Researcher: The target, a DUF371 domain-containing protein, is MKILDKFYAFGHENVMGSHKTTIEITKDNYLTKKGDCIVGINSSKGCIDLSPELKKSLKKGRKIKVILEVDNYQDHFFGFGNNMLKLQDANDIVFRKSNFVCERTVLTNCTKSASDLSRDLIENLKESGRRLSIKFEEY

The starting 63-residue minibinder is MNKLFEKVEKKLSKKDYEKFLKLFTIYDNSKKKGGSPEAIPKIVKLIAKYDKELAKEFLKFLV

The two are predicted to dock like this:
């Protein structure tokens, strides 16, 4: 398995992890409970910052494994790139169960949404300052 | 869910499908700020012009 990119973000007391179709990570420094798709804030990367190697794989429509980790808790899911991905958003990274593409979309047809993620992982992300690690592997 | 988008594309005119995609983008972007209550009814109404049952199906996805 080849690591294509990795980055980090942080938890927040208002992380809900309850959205049924997406997972989002944002450079924003705030989160309300209404943002139930967001699992990480103060992200070190937005779409524009993703590695050239990951972007190349995504544009080829490759299957990607995403690994999320906080402390000793880990979860993963799979998604697909798409040749229509823009990968230009400076602020957000969005993983979607659907095939909907916008400026923020990184993966489509994902096997998990926020609501499907491990509740142990999500509960640990509810502590502000907890560091979330995100890793992309070519599968 | 991808089948719902395919159904909407097949039912709507090309112009209205482009409008649907713009409304869906507004809905999607507004989620992190508490949503846009105006976007959901506009999406449903637009689909309902062509197929009321499809509009009901799509509403379940939005809420």
């Amino acid at each position: 398995m080849k690591i294509l990119d990795k980055f980090y973000a942080f938890g927040h007391e208002n992380v809900m992890g309850s959205h049924k179709t997406t997972i989002e990570i944002t450079k924003d420094n705030y989160l309300t409970k209404k943002g139930d798709c967001i699992v990480g804030i103060n992200s070190s990367k937005g779409c524009i910052d993703l590695s050239p190697e990951l972007k190349k794989s995504l544009k080829k429509g490759r299957k990607i494994k995403v690994i999320l980790e906080v402390d000793n808790y880990q979860d993963h899911f799979f998604g697909f790139g798409n040749n229509m991905l823009k990968l230009q958003d400076a602020n957000d990274i969005v993983f979607r169960k659907s095939n909907f593409v916008c400026e923020r979309t990184v993966l489509t047809n994902c096997t998990k949404s926020a609501s499907d993620l491990s509740r142990d992982l999500i509960e640990n992300l509810k502590e502000s300052g907890r560091r979330l690690s995100i890793k992309f592997e070519e599968y | 869910m991808n089948k719902l988008f395919e159904k909407v594309e097949k039912k709507l005119s090309k112009k209205d499908y482009e409008k649907f995609l713009k409304l869906f983008t507004i809905y999607d972007n507004s989620k992190k700020k508490g949503g846009s209550p105006e976007a959901i009814p506009k999406i449903v109404k637009l689909i309902a012009k062509y197929d009321k049952e499809l509009a009901k199906e799509f509403l379940k996805f939005l809420v």

What is the site like?

Modeller: It spans target strands and loops, with an exposed Phe100, basic Arg96 and Arg104, acidic Glu24 and Asp92, and polar Thr21, Ser98 and Asn99. The structures and outcomes here are computed, not measured, and real binding may differ.

Researcher: Is the binder mutant Asn2→Gln, Phe24→Thr, Gly34→Trp a gain in affinity?

Modeller: No, predicted affinity falls. N-terminal Asn2 hydrogen-bonds to target Asn99 and Asn109, Phe24 in helix 2 rests on target Phe100, and loop residue Gly34 grazes target Lys34. Threonine may cover too little of Phe100, but the mutant cannot be placed reliably.

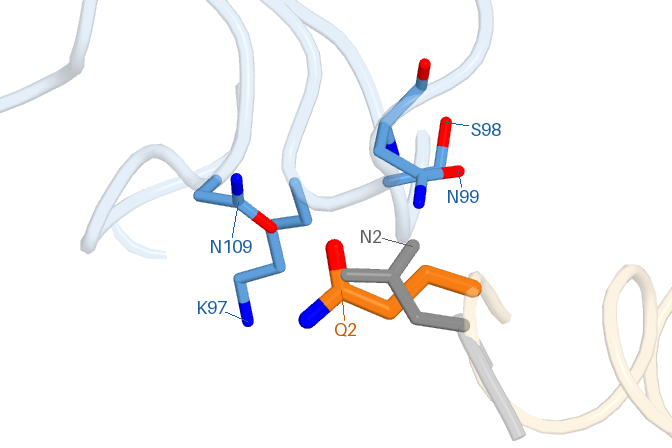
Asn2→Gln overlaid on the earlier pose near target Asn99 and Asn109, with the old side chain gray, the new orange and the target blue. Dashes in these pictures mark polar contacts in a single prediction; a bond that most other predictions lack is treated as absent in the text.

Researcher: Could Met1→His with Gly34→Gln give a tighter hold?

Modeller: No, the modelled hold stays similar. Met1 lies against target Thr21 and Ser98 and may be dispensable, though the new contacts are uncertain.

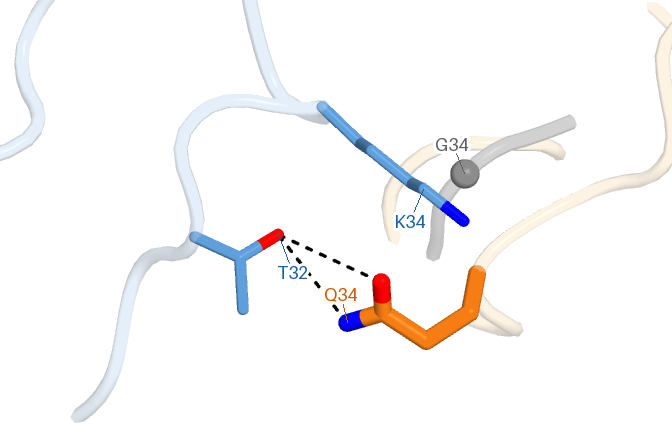
Gly34→Gln near target Thr32 and Lys34.

Researcher: Would Met1→Asn, Tyr27→Asn and Gly34→Trp raise or lower binding?

Modeller: Lower it, the prediction says. Tyr27, in helix 2, only brushes target His19, so contacts explain little. Both mutants with Trp34 fare worse, hinting at excess bulk, but neither isolates it.

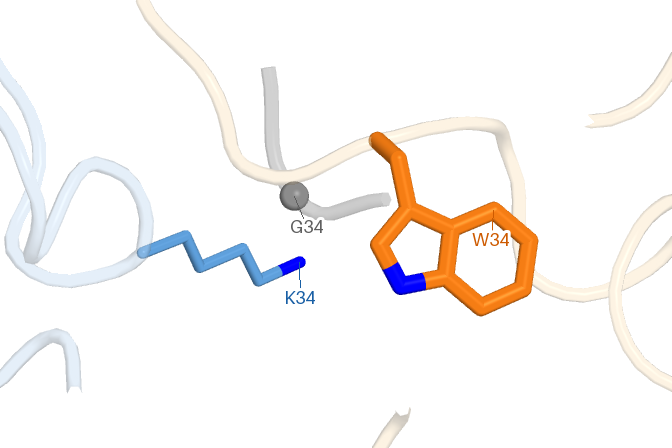
Gly34→Trp overlaid on the earlier pose near target Lys34.

Researcher: Do Met1→Phe, Asn29→Gln and Phe61→Trp improve affinity?

Modeller: No, computed affinity is about unchanged. Phe1 keeps methionine's contacts, and Trp61 in helix 4 reaches target Lys20 as well as Thr21. In helix 2, however, Gln29 and Asp28 each lose a hydrogen bond to target Arg104. Gains and losses may cancel.

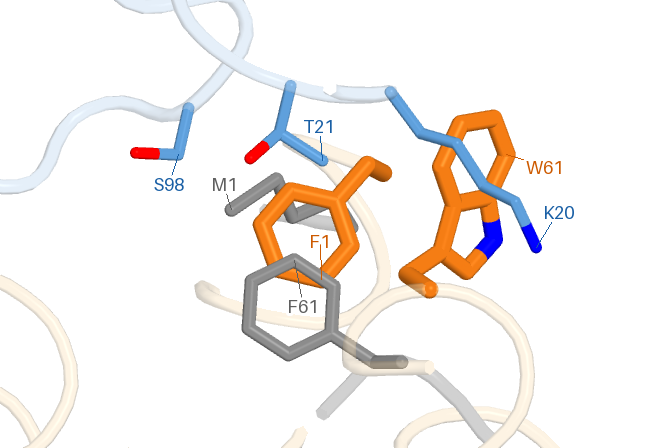
Met1→Phe and Phe61→Trp near target Lys20, Thr21 and Ser98.

Researcher: Could Met1→Arg, Leu21→Trp and Phe24→Lys tighten the hold?

Modeller: No, a looser hold is expected, with no dependable pose. Leu21 in helix 2 skims target Phe100 while Phe24 leans on it. Bulk and charge may spoil that nonpolar patch.

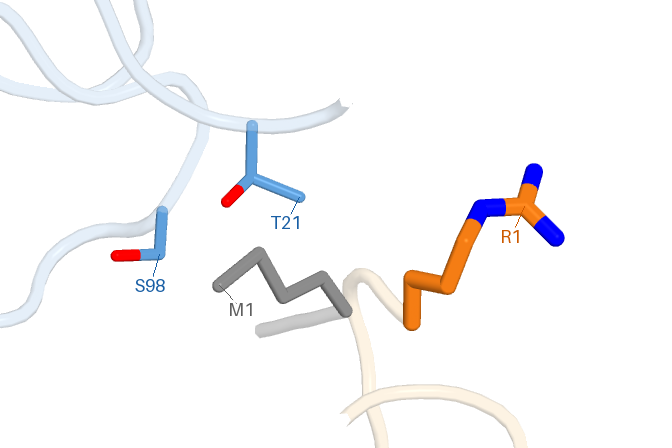
Met1→Arg overlaid on the earlier pose near target Thr21 and Ser98.

Researcher: Which way would Asp28→Lys, Asn29→Glu and Lys31→Leu move binding?

Modeller: Down, in the model. Asp28 forms salt bridges with target Arg96 and Arg104, which lysine would probably repel. The mutant, whose placement is unclear, also replaces Asn29's amide and the helix 2 lysine that hydrogen-bonds to target Thr22.

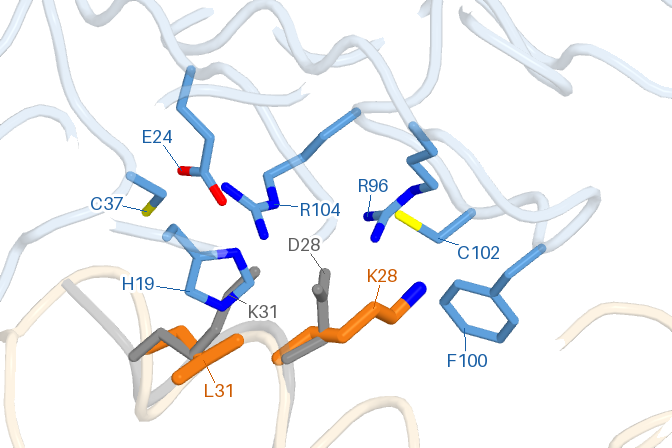
Lys31→Leu and Asp28→Lys overlaid on the earlier pose near target His19, Arg96 and Arg104.

Researcher: Is there affinity to gain from Phe24→Leu, Asn29→Gln and Lys32→Ile?

Modeller: No, they reduce predicted affinity. Lys32 in helix 2 pairs with target Asp92, which isoleucine cannot do, and leucine offers target Phe100 no ring. Either could matter; the pose is unresolved.

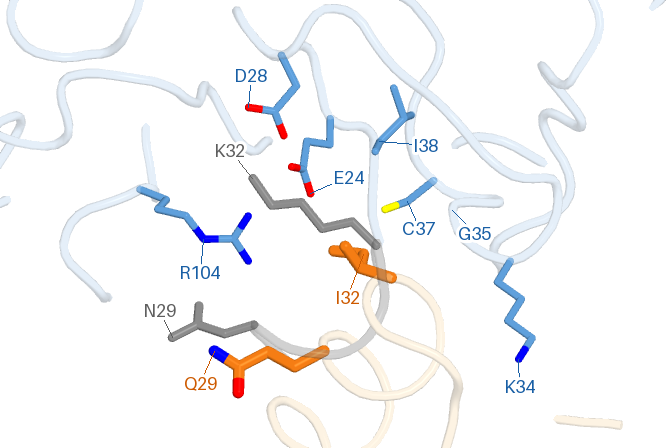
Lys32→Ile and Asn29→Gln near target Glu24, Ile38 and Arg104.

Researcher: Could Lys3→Asp with Glu6→Asp strengthen the hold?

Modeller: Yes, the modelled hold is tighter. Neither original residue has a steady target contact. Now Asp3, in the N-terminal loop, sits against target Ser98 and Asn99 and hydrogen-bonds to the latter's backbone. Asp6, in helix 1, also bonds to Asn99. Short acceptors seem to suit this loop, although binder Met1 loses its contacts. This becomes the current lead.

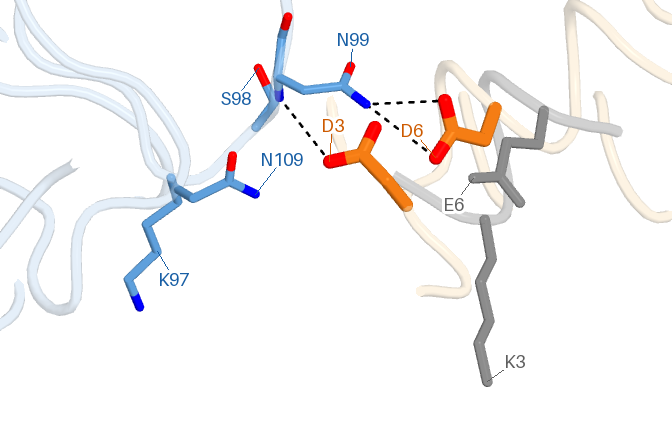
Lys3→Asp and Glu6→Asp near target Ser98 and Asn99.

Researcher: Would Tyr27→Phe, Asp28→Phe and Lys33→Ile raise or lower binding relative to that?

Modeller: Lower it greatly, by prediction. Tyr27 and Lys33 in helix 2 hardly meet the target, so Asp28's salt bridges are the likeliest loss, though no clear pose emerges.

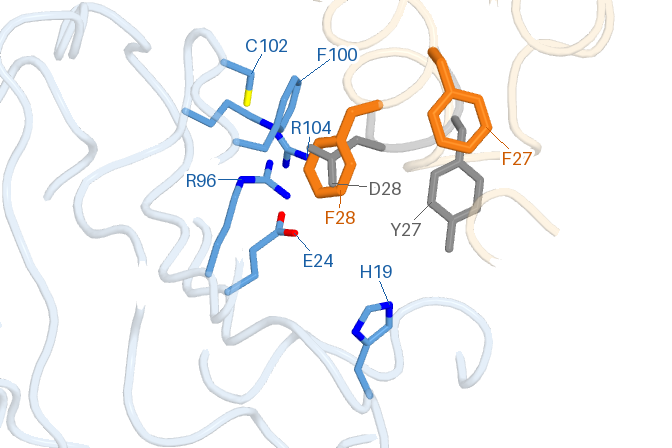
Asp28→Phe and Tyr27→Phe near target His19, Arg96 and Arg104.

Researcher: Is Asp6→Thr, Asp28→Gln, Lys31→Arg a higher-affinity combination?

Modeller: No, computed affinity drops sharply and the placement is doubtful. Asp6 bonds to target Asn99, and Lys31 now pairs with target Glu24. Arginine keeps that positive charge, but neutral Gln28 cannot form salt bridges, suggesting polarity alone is insufficient there.

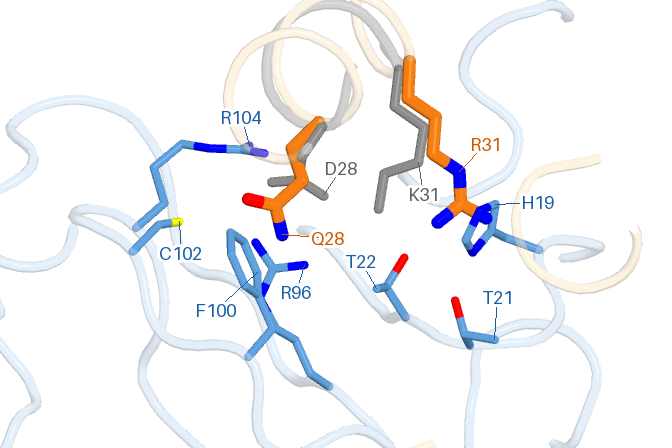
Lys31→Arg and Asp28→Gln overlaid on the earlier pose near target Thr22, Arg96 and Arg104.

Researcher: Could Asp3→Ala, Phe24→Asp and Phe61→Ile give a firmer grip?

Modeller: No, a far looser one is predicted. They alter the residues meeting target Asn99, Phe100 and Thr21, respectively. Aspartate against a phenyl ring seems especially unfavorable, but without a trustworthy pose the blame stays shared.

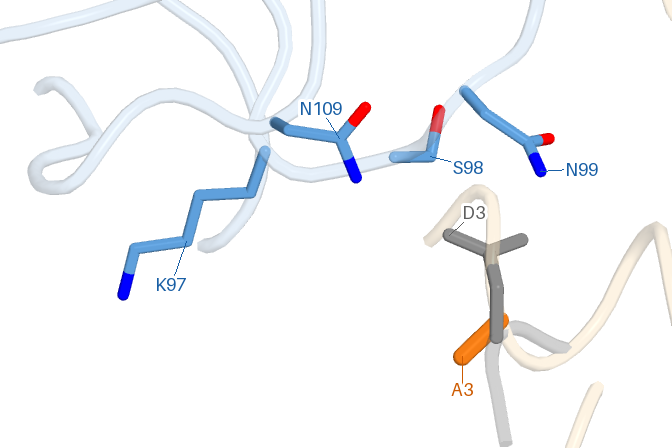
Asp3→Ala overlaid on the earlier pose near target Ser98 and Asn99.

Researcher: Should Asp3→Lys, Asp6→Glu and Lys15→Glu raise or lower binding?

Modeller: Lower it, the model suggests, with the pose uncertain. Lys15 in helix 2 has no steady target contact, so removing the aspartates that engage target Asn99 is the likelier cause.

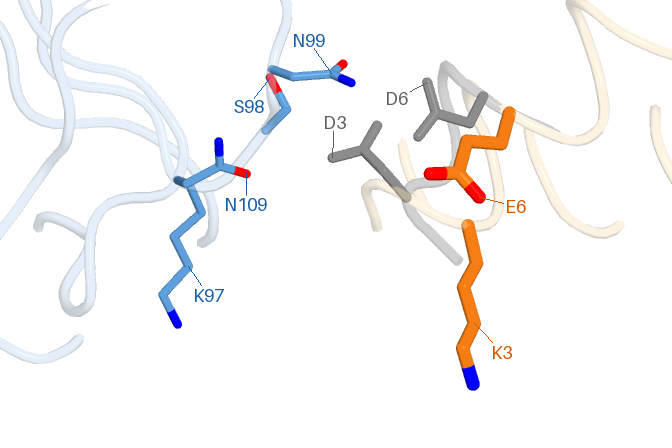
Asp3→Lys and Asp6→Glu near target Ser98 and Asn99.

Researcher: Do Tyr27→Ala, Asn29→Tyr and Phe61→Trp increase affinity?

Modeller: No, expected affinity declines. Trp61 appeared earlier in a neutral mutant, so I suspect losing Tyr27's ring or Asn29's bond to target Arg104. The new contacts are too uncertain to decide.

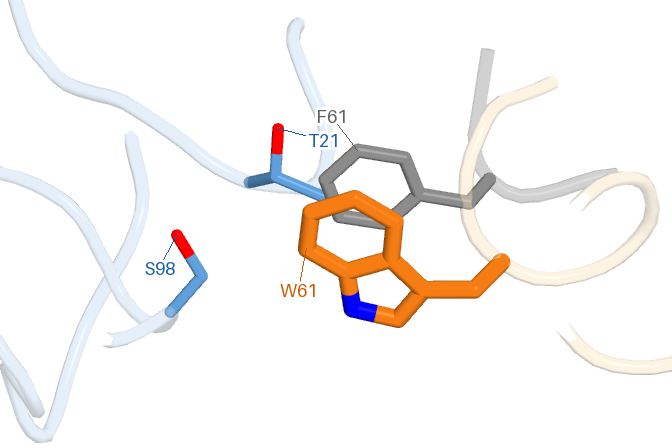
Phe61→Trp near target Thr21 and Ser98.

Researcher: Could Lys60→Asp, Phe61→Tyr and Leu62→Met, in helix 4, tighten the hold?

Modeller: Yes, the predicted hold tightens. Tyr61 keeps a ring on target Thr21, and position 62 still has no steady contact. Asp60 newly grazes target Lys20, so reversing the charge may help, but the contacts explain little. All three join the current lead.

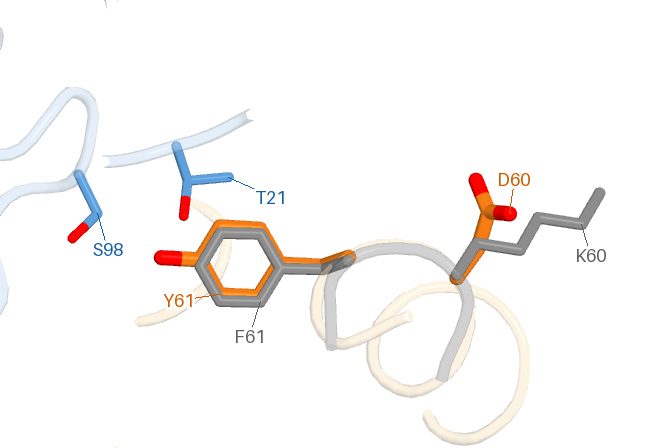
Phe61→Tyr and Lys60→Asp near target Thr21 and Ser98.

Researcher: Would Leu21→Trp, Tyr61→Leu and Val63→Asn raise or lower binding?

Modeller: Lower it steeply, in the prediction, leaving no reliable pose. Leu21 now sits against target Phe100, where tryptophan may crowd, and Leu61 offers target Thr21 no ring. C-terminal Val63 only skims target Lys20.

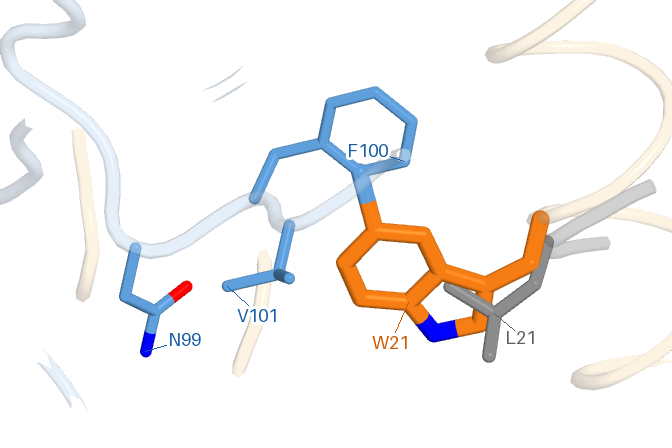
Leu21→Trp near target Asn99, Phe100 and Val101.

Researcher: Is Asn29→Arg, Lys33→Tyr, Gly35→Ala a gain-of-affinity mutant?

Modeller: Yes, modelled affinity improves. Lys33 just grazes target Lys34, whereas Tyr33 lies against target Tyr30 and hydrogen-bonds to it. That plausibly outweighs Arg29 giving up the hydrogen bond to target Arg104. Loop residue 35 has no steady contact either way. The current lead takes all three.

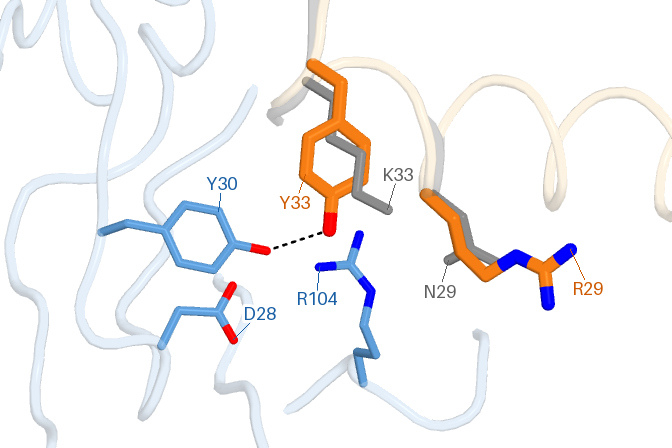
Lys33→Tyr and Asn29→Arg near target Asp28, Tyr30 and Arg104.

Researcher: Could Leu4→Ile, Leu23→Ile and Lys31→Ile give a tighter hold?

Modeller: Yes, a tighter one is computed. Positions 4 and 23, in helices 1 and 2, stay off the interface. Lys31 touches target His19 and Cys37 and pairs with Glu24, but lies close to Arg96 and Arg104. Ile31 merely brushes target Lys34, probably relieving that repulsion. Binder Lys32 takes over the Glu24 salt bridge, and Tyr33 gains a hydrogen bond to target Asp28. All three are kept.

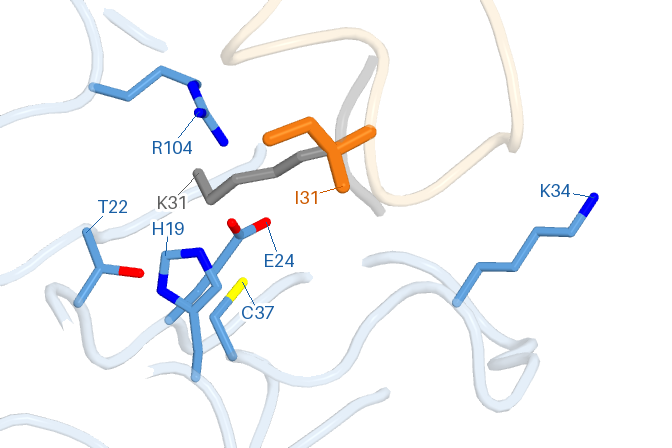
Lys31→Ile near target His19, Glu24, Lys34 and Arg104.

Researcher: Which design is best overall?

Modeller: That last mutant, predicted to bind far better than the start and with a confident interface: MNDIFDKVEKKLSKKDYEKFLKIFTIYDRSIKYGASPEAIPKIVKLIAKYDKELAKEFLDYMV

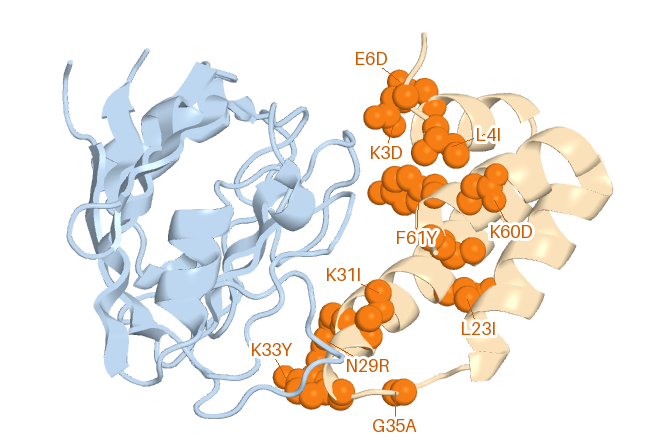
The final complex, with the target pale blue, the binder pale orange and side chains that differ from the start as orange spheres.

Researcher: What does this target want from a binder?

Modeller: The predictions favor an acid at binder position 28 for target Arg96 and Arg104, and lysine at 32 for target Glu24, Asp28 and Asp92. They favor nonpolar Phe5, Leu21 and Phe24 around target Phe100, and aspartates at 3 and 6 for target Asn99. Tyrosine suits 33, against target Tyr30, and 61, where it finally meets target Thr21 and hydrogen-bonds to Ser98. Beside the target's arginines, an uncharged residue at 31 seems helpful if the acid at 28 stays.

They disfavor removing that acid, replacing the rings at 24 or 61 with nonaromatic side chains, and tryptophan at 21 or 34. Because the mutations come in groups, each preference remains an inference.